The target is an AMP-binding enzyme C-terminal domain-containing protein from Bdelloidea, and the sequence used here may be a single domain of it. The site consists mainly of two loops and their flanking strands, one loop rich in glycine and the other rich in charged residues, with a pair of helical phenylalanines alongside.

Target sequence: MIIRGGVNIYPIEIENVIIEHPSVAEAQIFSIPDERYGEEVCAWIKLKPNAPKCEPNDITQFLTDKIAFFKIPKHIRIVDKFIMTPTGKVQKFKLSEAMVHELKERGDSKK

The binder is an antibody Fv, and its starting sequence is: VH: QVQLVQSGAEVKKPGASVKVSCKASGYTFTDALIHWVRQAPGQGLEWMGWIAPEDGYANYAQKVQGRVTMTADTSTSTAYMDLRSLRSDDTAVYYCARTDPYYIIDVWGQGTTVTVSS VL: DIVMTQTPLSLSVTPGQPASISCKSSQSVVNKLGRIFFYWYLQKPGQPPQLLIYEASKRASGVPDRFSGSGSGTDFTLKISRVEAEDVGIYYCMQTLQNPFTFGQGTKVEIK

Co-folded model of the target and the binder:
């Protein structure tokens, strides 16, 4: 559960909507620290094999009118793989750490 | 200086509606949330919700859900709280307050007294 | 709902003496990322509330250093090292972690 400005945002709710996109194989919704709202919503997306080109803005447009604007992930990344446990479970806290590191390197640590 | 200036006192009968305004100045209105908090006579503070002026999304306390509408007019930097189906226990001072860019409720309006009496 | 419980509800202090107010939350007000959504406000007579402390221990701009906040998780304390006449009013703790945002009942501080 993500708490953004006191609003409970459930990753599975957003994941279930994103996976309806014809190019999306998997979606992982997680959060990073955010000064304004406490937490900010992030999405890492794996595309289907041979999917058409799909950019982060295509995911944002797909979510428009399907979920509340406040819940739309601010940071969307298309990735080849997720960080997993030896048993194949995704570790969302490691995705959060990787996303924070990536934003720091780009100079985009603030929205 | 950051300032929130609210509309004047209101006297209403049960079943009526009230709309309180909150005019913001001294900062970029769309950069911050506007909260509404009320205080019944001799009582503590009760949070009612917040609105994000950037996109008009409002987050309401469940206790007032369905009776309250919070709106924002970015062209006038003014937030509004419309409370419907008034009851005598809605008699209170209604405050608006902003979060700063760091999610800190730091500036409050002067308050608007709403009296609901039969 | 996160219930915020203040003690004492009333405090009468000799000028220049210390005061201490406790606030206990019914559940943690710290998010999974370690940020503390706990605040202290002072409402002076006839005025709106004013921010004193944010993130449990950080003083707001312009707040004298005689005010200090401490605590973690569910137990929080506001201390006034030497109470002055201008400190009279009602002190509220608040959480903004979860809807509804909630305040304590208030602690009225008076000068003897």
């Amino acid at each position: 559960m993500i708490i953004r400005g006191g609003v409970n945002i459930y990753p599975i709710e957003i994941e279930n909507v994103i996976i309806e996109h014809p190019s999306v194989a998997e979606a992982q919704i997680f959060s990073i620290p955010d000064e304004r709202y406490g937490e900010e919503v992030c999405a890492w997306i794996k595309l289907k094999p041979n999917a058409p080109k799909c950019e982060p803005n295509d995911i944002t447009q797909f979510l428009t009118d399907k979920i509340a604007f406040f819940k739309i992930p601010k940071h969307i990344r298309i990735v080849d793989k997720f960080i997993m446990t030896p048993t194949g479970k995704v570790q969302k806290f490691k995705l959060s750490e990787a996303m924070v590191h990536e934003l720091k390197e780009r100079g985009d640590s603030k929205k | 200086q950051v300032q929130l200036v609210q509309s004047g006192a209101e006297v209403k009968k049960p079943g009526a509606s009230v709309k309180v305004s909150c005019k913001a100045s001294g900062y970029t209105f769309t950069d911050a949330l506007i909260h509404w908090v009320r205080q019944a006579p001799g009582q503590g503070l009760e949070w009612m919700g917040w609105i994000a002026p950037e996109d008009g999304y409002a987050n309401y306390a469940q206790k007032v859900q369905g009776r309250v509408t919070m709106t924002a007019d970015t062209s006038t930097s003014t937030a509004y709280m419309d409370l419907r189906s008034l009851r005598s226990d809605d008699t209170a001072v209604y405050y608006c307050a902003r979060t700063d860019p760091y999610y800190i409720i730091d500036v409050w309006g002067q308050g608007t007294t709403v009296t609901v009496s039969s | 709902d996160i219930v915020m419980t203040q003690t004492p509800l009333s405090l009468s202090v000799t000028p220049g003496q210390p005061a201490s107010i406790s606030c206990k939350s019914s559940q943690s007000v710290v998010n999974k990322l370690g940020r503390i959504f706990f605040y202290w406000y002072l409402q002076k007579p006839g005025q709106p509330p004013q921010l004193l402390i944010y993130e449990a221990s950080k003083r707001a701009s312009g707040v004298p250093d005689r005010f200090s906040g401490s605590g973690s998780g569910t137990d929080f304390t506001l201390k006034i090292s030497r109470v002055e006449a201008e400190d009279v009013g009602i002190y509220y703790c608040m959480q903004t972690l979860q809807n509804p945002f909630t305040f304590g009942q208030g602690t009225k501080v008076e000068i003897k």

Binder residues are marked VH or VL and numbered sequentially along each chain, while residues with no chain label belong to the target. Every structure and every change in binding described here is computed, and none has been measured. Each round alters the template, meaning the best design so far.

The first round changes VL phenylalanine 101 to glutamine, and predicted binding worsens sharply. In the starting design, this CDR-L3 ring rests against Gly6. A glycine leaves its backbone exposed, which suits a flat, nonpolar partner, and a flexible, polar glutamine is probably a poor replacement. The variant cannot be placed reliably on the target, so its contacts are unknown. The starting design remains the template.

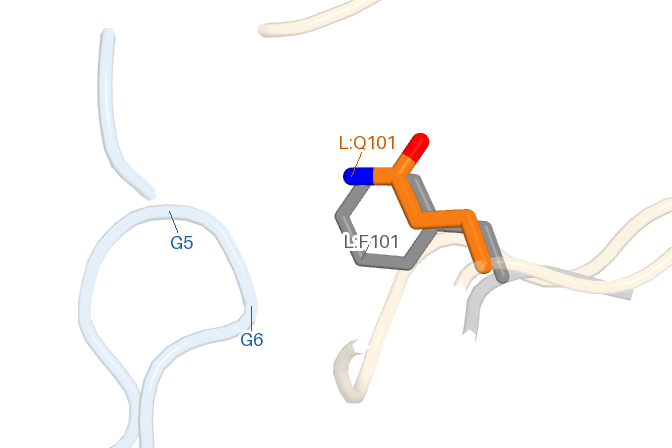
VL phenylalanine 101 to glutamine, with the old side chain in gray, the new one in orange, and the target's Gly5 and Gly6 in blue. The close-ups each come from a single predicted structure, whose polar contacts are dashed; the text counts only contacts that most of the models share.

Changing VH tyrosine 102 to glycine improves modelled binding. The tyrosine, in CDR-H3, lies against Glu35, whereas the glycine makes no lasting contact with the target. Elsewhere, VL Lys32 gains packing against Glu39. Removing the ring may let the loops settle more comfortably, although the local contacts do not explain the gain. This variant becomes the template.

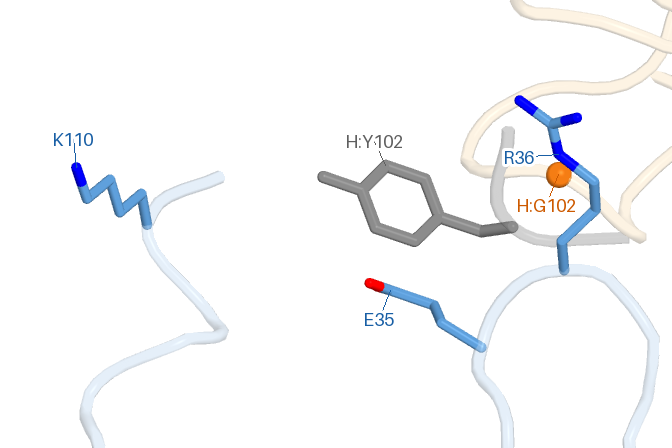
VH tyrosine 102 to glycine, shown with the target's Glu35, Arg36 and Lys110.

The next round combines VH alanine 52 to aspartate with VH tyrosine 103 to glycine, and one would expect this variant to bind more tightly than the template. In CDR-H2, the alanine only grazes Tyr37, but the aspartate forms a hydrogen bond to it and a salt bridge with Arg36. In CDR-H3, the tyrosine's packing against Arg36 gives way to a glycine that just brushes Glu35 and Arg36. The new charge pair is a plausible source of the gain, but this round cannot separate the two substitutions. Both are carried forward.

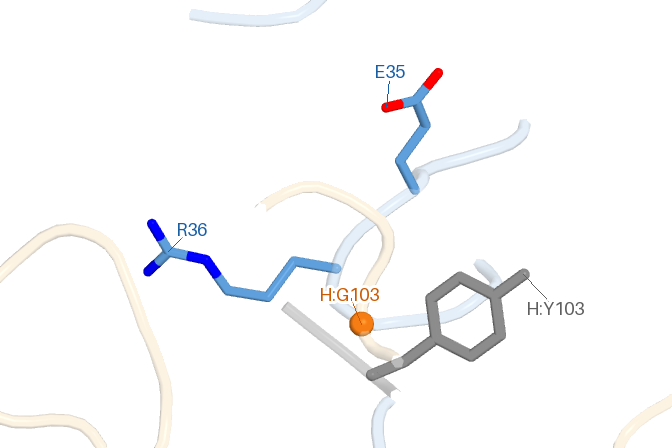
VH tyrosine 103 to glycine, shown with the target's Glu35 and Arg36.

If VL asparagine 31 is changed to serine, the binder is predicted to hold the target far less strongly. This CDR-L1 asparagine has only glancing contact with Gly38 and Glu39, yet the serine variant yields no dependable model of the complex. Such light contact does not account for so large a loss. The asparagine may help shape its loop, from which VL Lys32, Leu33 and Arg35 all reach the target. The template keeps it.

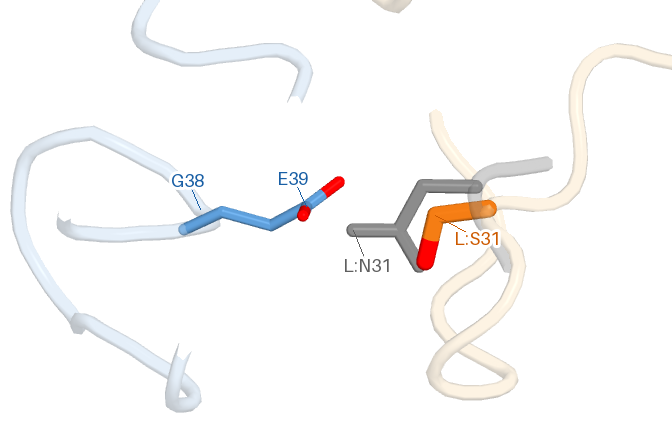
VL asparagine 31 to serine, beside the target's Gly38 and Glu39.

Once VH threonine 30 is changed to arginine, the computed interaction is preserved at about the template's level. Either residue at this CDR-H1 position only skims Arg36. The longer, positively charged side chain finds no new partner, which suggests that it lies at the margin of the interface. The substitution is not carried forward.

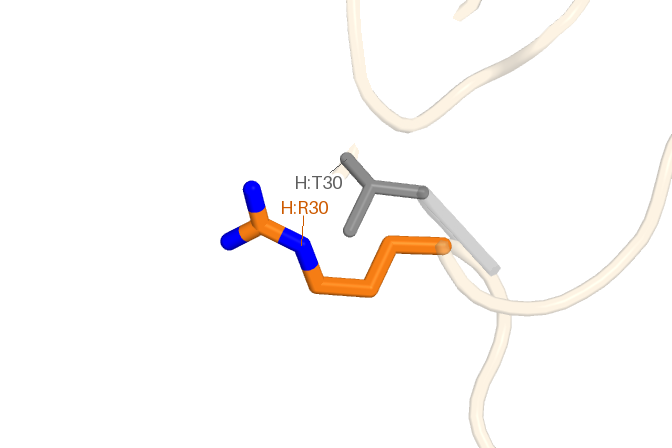
VH threonine 30 to arginine, with no target residue near enough to be drawn.

With VH glycine 102 to serine and VL glutamine 98 to glycine together, predicted binding strength is lower than for the template. The serine gains a hydrogen bond to Glu35, which the glycine it replaces hardly reaches. In CDR-L3, however, the glutamine's packing against Ile3 and its hydrogen bond to Asn8 both disappear, leaving only a faint contact with Gly6. That loss may outweigh the new bond, though neither substitution is tested alone. Neither is kept.

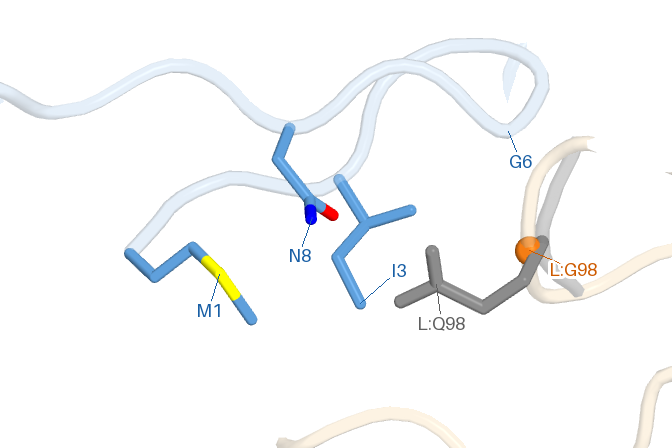
VL glutamine 98 to glycine, shown with the target's Met1, Ile3, Gly6 and Asn8.

With VH tyrosine 57 to histidine and VH glycine 102 to histidine, modelled binding improves. In CDR-H2, the tyrosine lies against both Phe69 and Phe70, and the smaller histidine retains Phe69. VH His102 both packs against Glu35 and forms a hydrogen bond to it, as suits a compact ring that can donate a hydrogen bond to a carboxylate. Elsewhere, VL Lys32 gains a hydrogen bond to Ser31, while VH Asn59 loses one to the backbone of Gly5. The gain belongs to the pair, and both histidines enter the template.

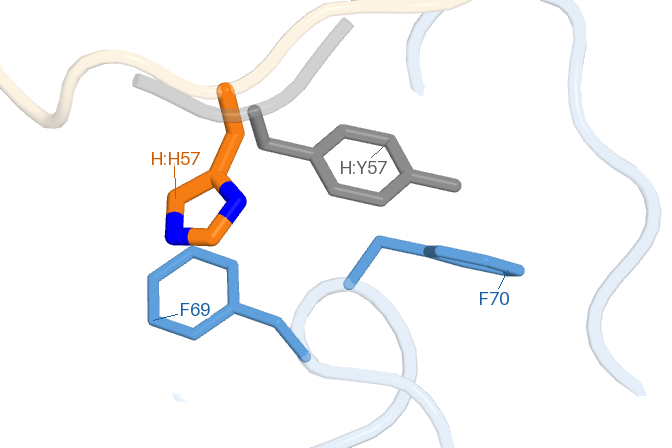
VH tyrosine 57 to histidine, beside the target's Phe69 and Phe70.

Pairing VH proline 101 to arginine with VL leucine 97 to tyrosine weakens predicted binding. The CDR-H3 arginine, like the proline, scarcely meets Glu35 and Arg36, and the CDR-L3 tyrosine sits against Ile3 as the leucine does. The losses appear at other positions: VH His102 no longer packs against Glu35, nor VL Leu33 against Glu39. Removing a rigid proline or adding a bulky ring could each shift the surrounding loops. The template is unchanged.

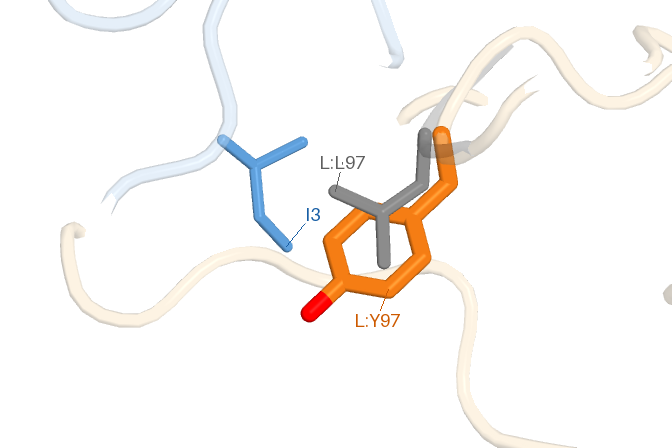
VL leucine 97 to tyrosine, beside the target's Ile3.

For VL arginine 35 to leucine, one would expect much weaker binding than with the template. The arginine extends from CDR-L1 to form hydrogen bonds with the backbone of Asp34 and Glu35. Leucine is shorter and has no side-chain donor to offer backbone carbonyls, and the variant has no trustworthy bound arrangement. These bonds appear to be an important anchor on the charged loop, and the arginine stays.

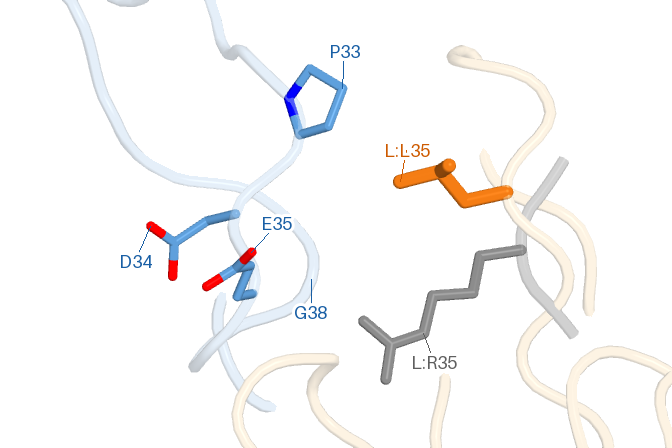
VL arginine 35 to leucine, shown with the target's Pro33, Asp34, Glu35 and Gly38.

If VL phenylalanine 37 is changed to leucine, the binder is expected to bind less strongly. The CDR-L1 ring covers Gly38, while the leucine makes no consistent contact. VL Lys32 also loses its hydrogen bond to Ser31, and VL Arg35 its bond to the Asp34 backbone. New packing of VH Asp52 against Arg36 and VL Leu33 against Ile32 apparently does not compensate. As at Gly6, a target glycine seems well served by a broad aromatic face, and the phenylalanine is retained.

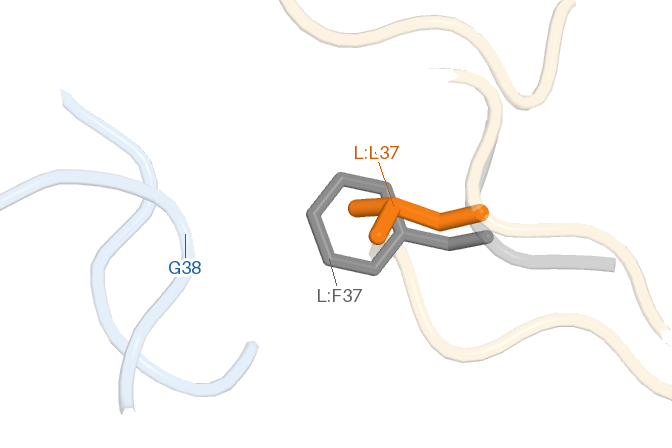
VL phenylalanine 37 to leucine, beside the target's Gly38.

Once VH histidine 102 is changed to aspartate, the modelled interaction is undermined. The histidine's hydrogen bond and packing with Glu35 are replaced by a negative charge close to that glutamate. Repulsion probably contributes, since the earlier glycine shows that this position can manage with little contact. The template keeps its histidine.

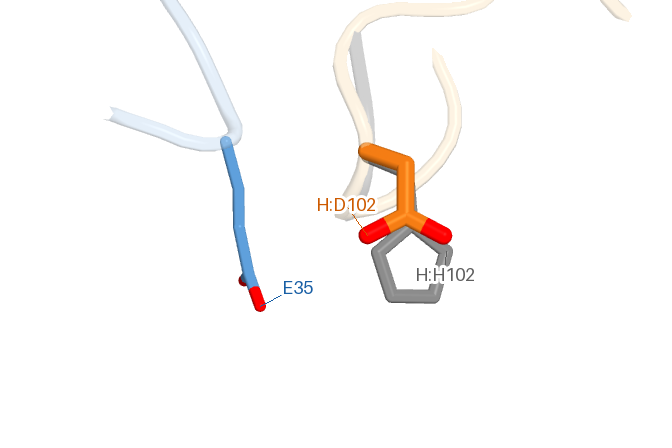
VH histidine 102 to aspartate, beside the target's Glu35.

For VH aspartate 52 to asparagine, computed binding strength is far lower than for the template. Asparagine is nearly the same size and still forms hydrogen bonds with Arg36 and Tyr37, but being neutral it cannot make the salt bridge. The packing of VH His102 against Glu35 and the bond from VL Lys32 to Ser31 are also lost. This close comparison suggests that the negative charge itself matters beside Arg36. The aspartate stays.

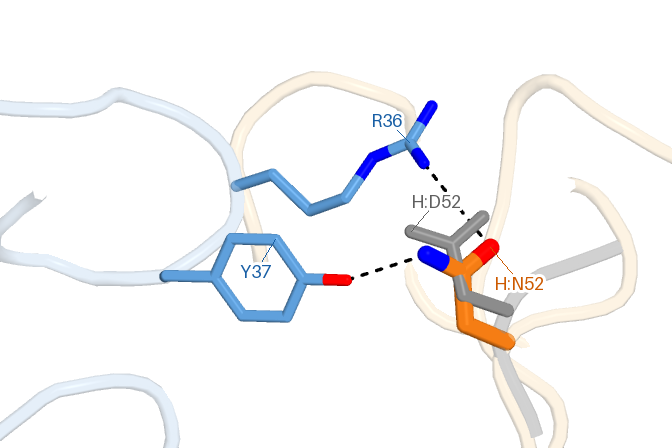
VH aspartate 52 to asparagine, shown with the target's Arg36 and Tyr37.

With VL leucine 97 to phenylalanine, predicted binding worsens. Both side chains rest against Ile3, so the ring adds no new partner, and VL Leu33 loses its packing against Glu39. The same contact disappears in the round that puts tyrosine here, which suggests that aromatic bulk at this position disturbs the seating of CDR-L1. The leucine is retained.

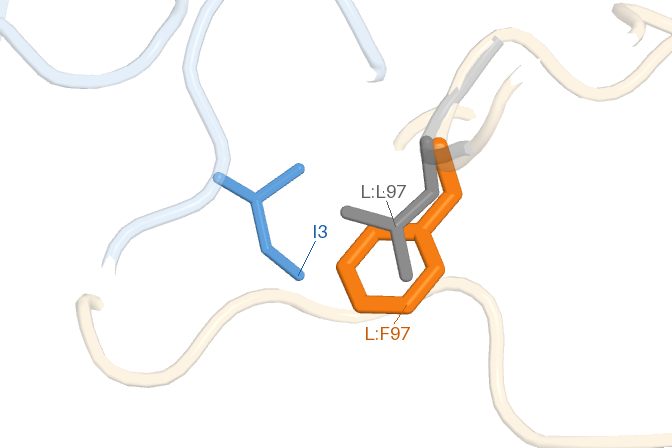
VL leucine 97 to phenylalanine, beside the target's Ile3.

Changing VL leucine 33 to phenylalanine greatly improves modelled binding. In the template, this CDR-L1 leucine contacts Pro33 and Glu39. The phenylalanine keeps both and extends across Ser31 and Ile32 as well. Here a larger side chain finds more surface to cover, and the flat ring probably fits well over the strand and the adjoining proline. The variant becomes the template.

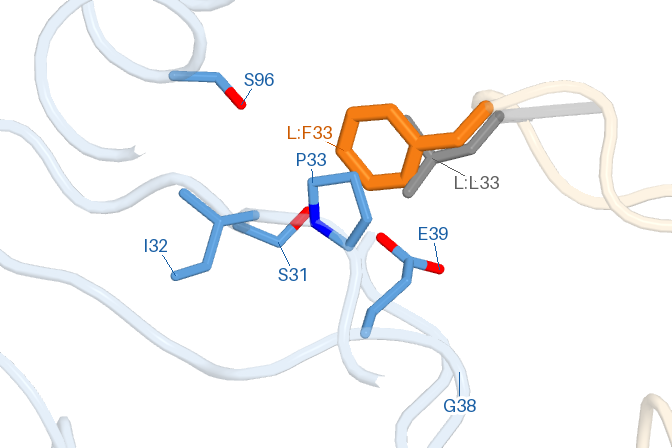
VL leucine 33 to phenylalanine, shown with the target's Ser31, Ile32, Pro33, Gly38, Glu39 and Ser96.

With VL phenylalanine 33 changed to glutamine, one would expect the binder to hold the target much more weakly. The glutamine still lies against Pro33 and Glu39 and adds a hydrogen bond to Glu39, but it gives up Ser31 and Ile32. Taken with the leucine result, this suggests that broad coverage of the patch is worth more than an added polar bond. The phenylalanine stays.

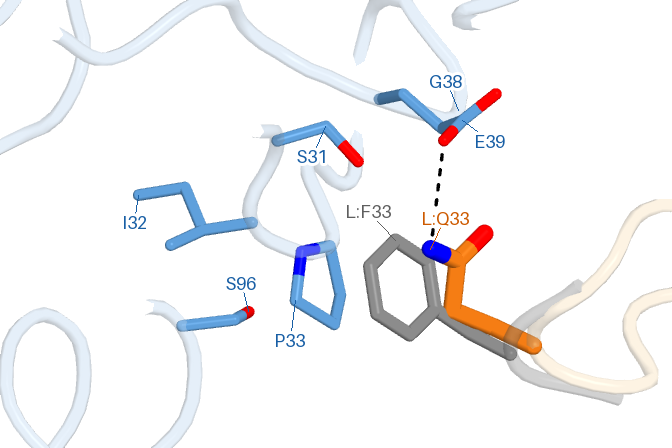
VL phenylalanine 33 to glutamine, shown with the target's Ser31, Ile32, Pro33, Gly38, Glu39 and Ser96.

The best design in the series is the template that results from VL leucine 33 to phenylalanine. It also differs from the start by VH alanine 52 to aspartate, VH tyrosine 57 to histidine, VH tyrosine 102 to histidine and VH tyrosine 103 to glycine. Its interface is modelled with confidence, and it is predicted to bind far better than the starting design.

Final sequence: VH: QVQLVQSGAEVKKPGASVKVSCKASGYTFTDALIHWVRQAPGQGLEWMGWIDPEDGHANYAQKVQGRVTMTADTSTSTAYMDLRSLRSDDTAVYYCARTDPHGIIDVWGQGTTVTVSS VL: DIVMTQTPLSLSVTPGQPASISCKSSQSVVNKFGRIFFYWYLQKPGQPPQLLIYEASKRASGVPDRFSGSGSGTDFTLKISRVEAEDVGIYYCMQTLQNPFTFGQGTKVEIK

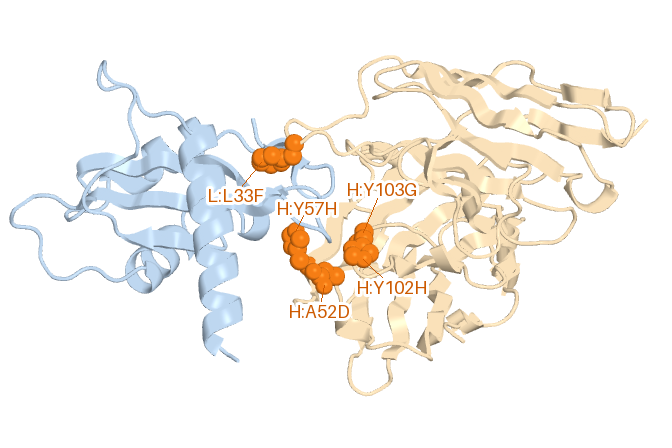
The whole final complex, with the target in pale blue, the binder in pale orange, and the side chains that differ from the start as orange spheres.

Along the target's charged loop, the predictions favor closely matched polar partners. VH position 52 calls for a negative charge, with aspartate engaging Arg36 and Tyr37, and VL position 35 for an arginine that reaches the backbone of Asp34 and Glu35. The final model also has salt bridges from VH Glu54 to Arg36 and from VL Lys32 to Glu39, and places VH Trp50 against Gly5 and Tyr37, though no round varies these binder residues. VH His102 beside Glu35, VH His57 beside Phe69 and Phe70, and VH Gly103 all belong to the favored design, but each enters as half of a pair.

Over the target's glycines and the surface around Pro33, the predictions favor aromatic rings: VL Phe101 on Gly5 and Gly6, VL Phe37 on Gly38, and VL Phe33 across Ser31, Ile32, Pro33 and Glu39. Beside Ile3 they favor leucine at VL position 97 and, less certainly, glutamine at VL position 98. They also favor keeping VL Asn31, despite its slight contact. The changes to avoid are an acidic side chain beside Glu35, a neutral replacement for VH Asp52, a nonpolar one for VL Arg35, aromatic bulk at VL position 97, and smaller or polar side chains in place of these VL phenylalanines.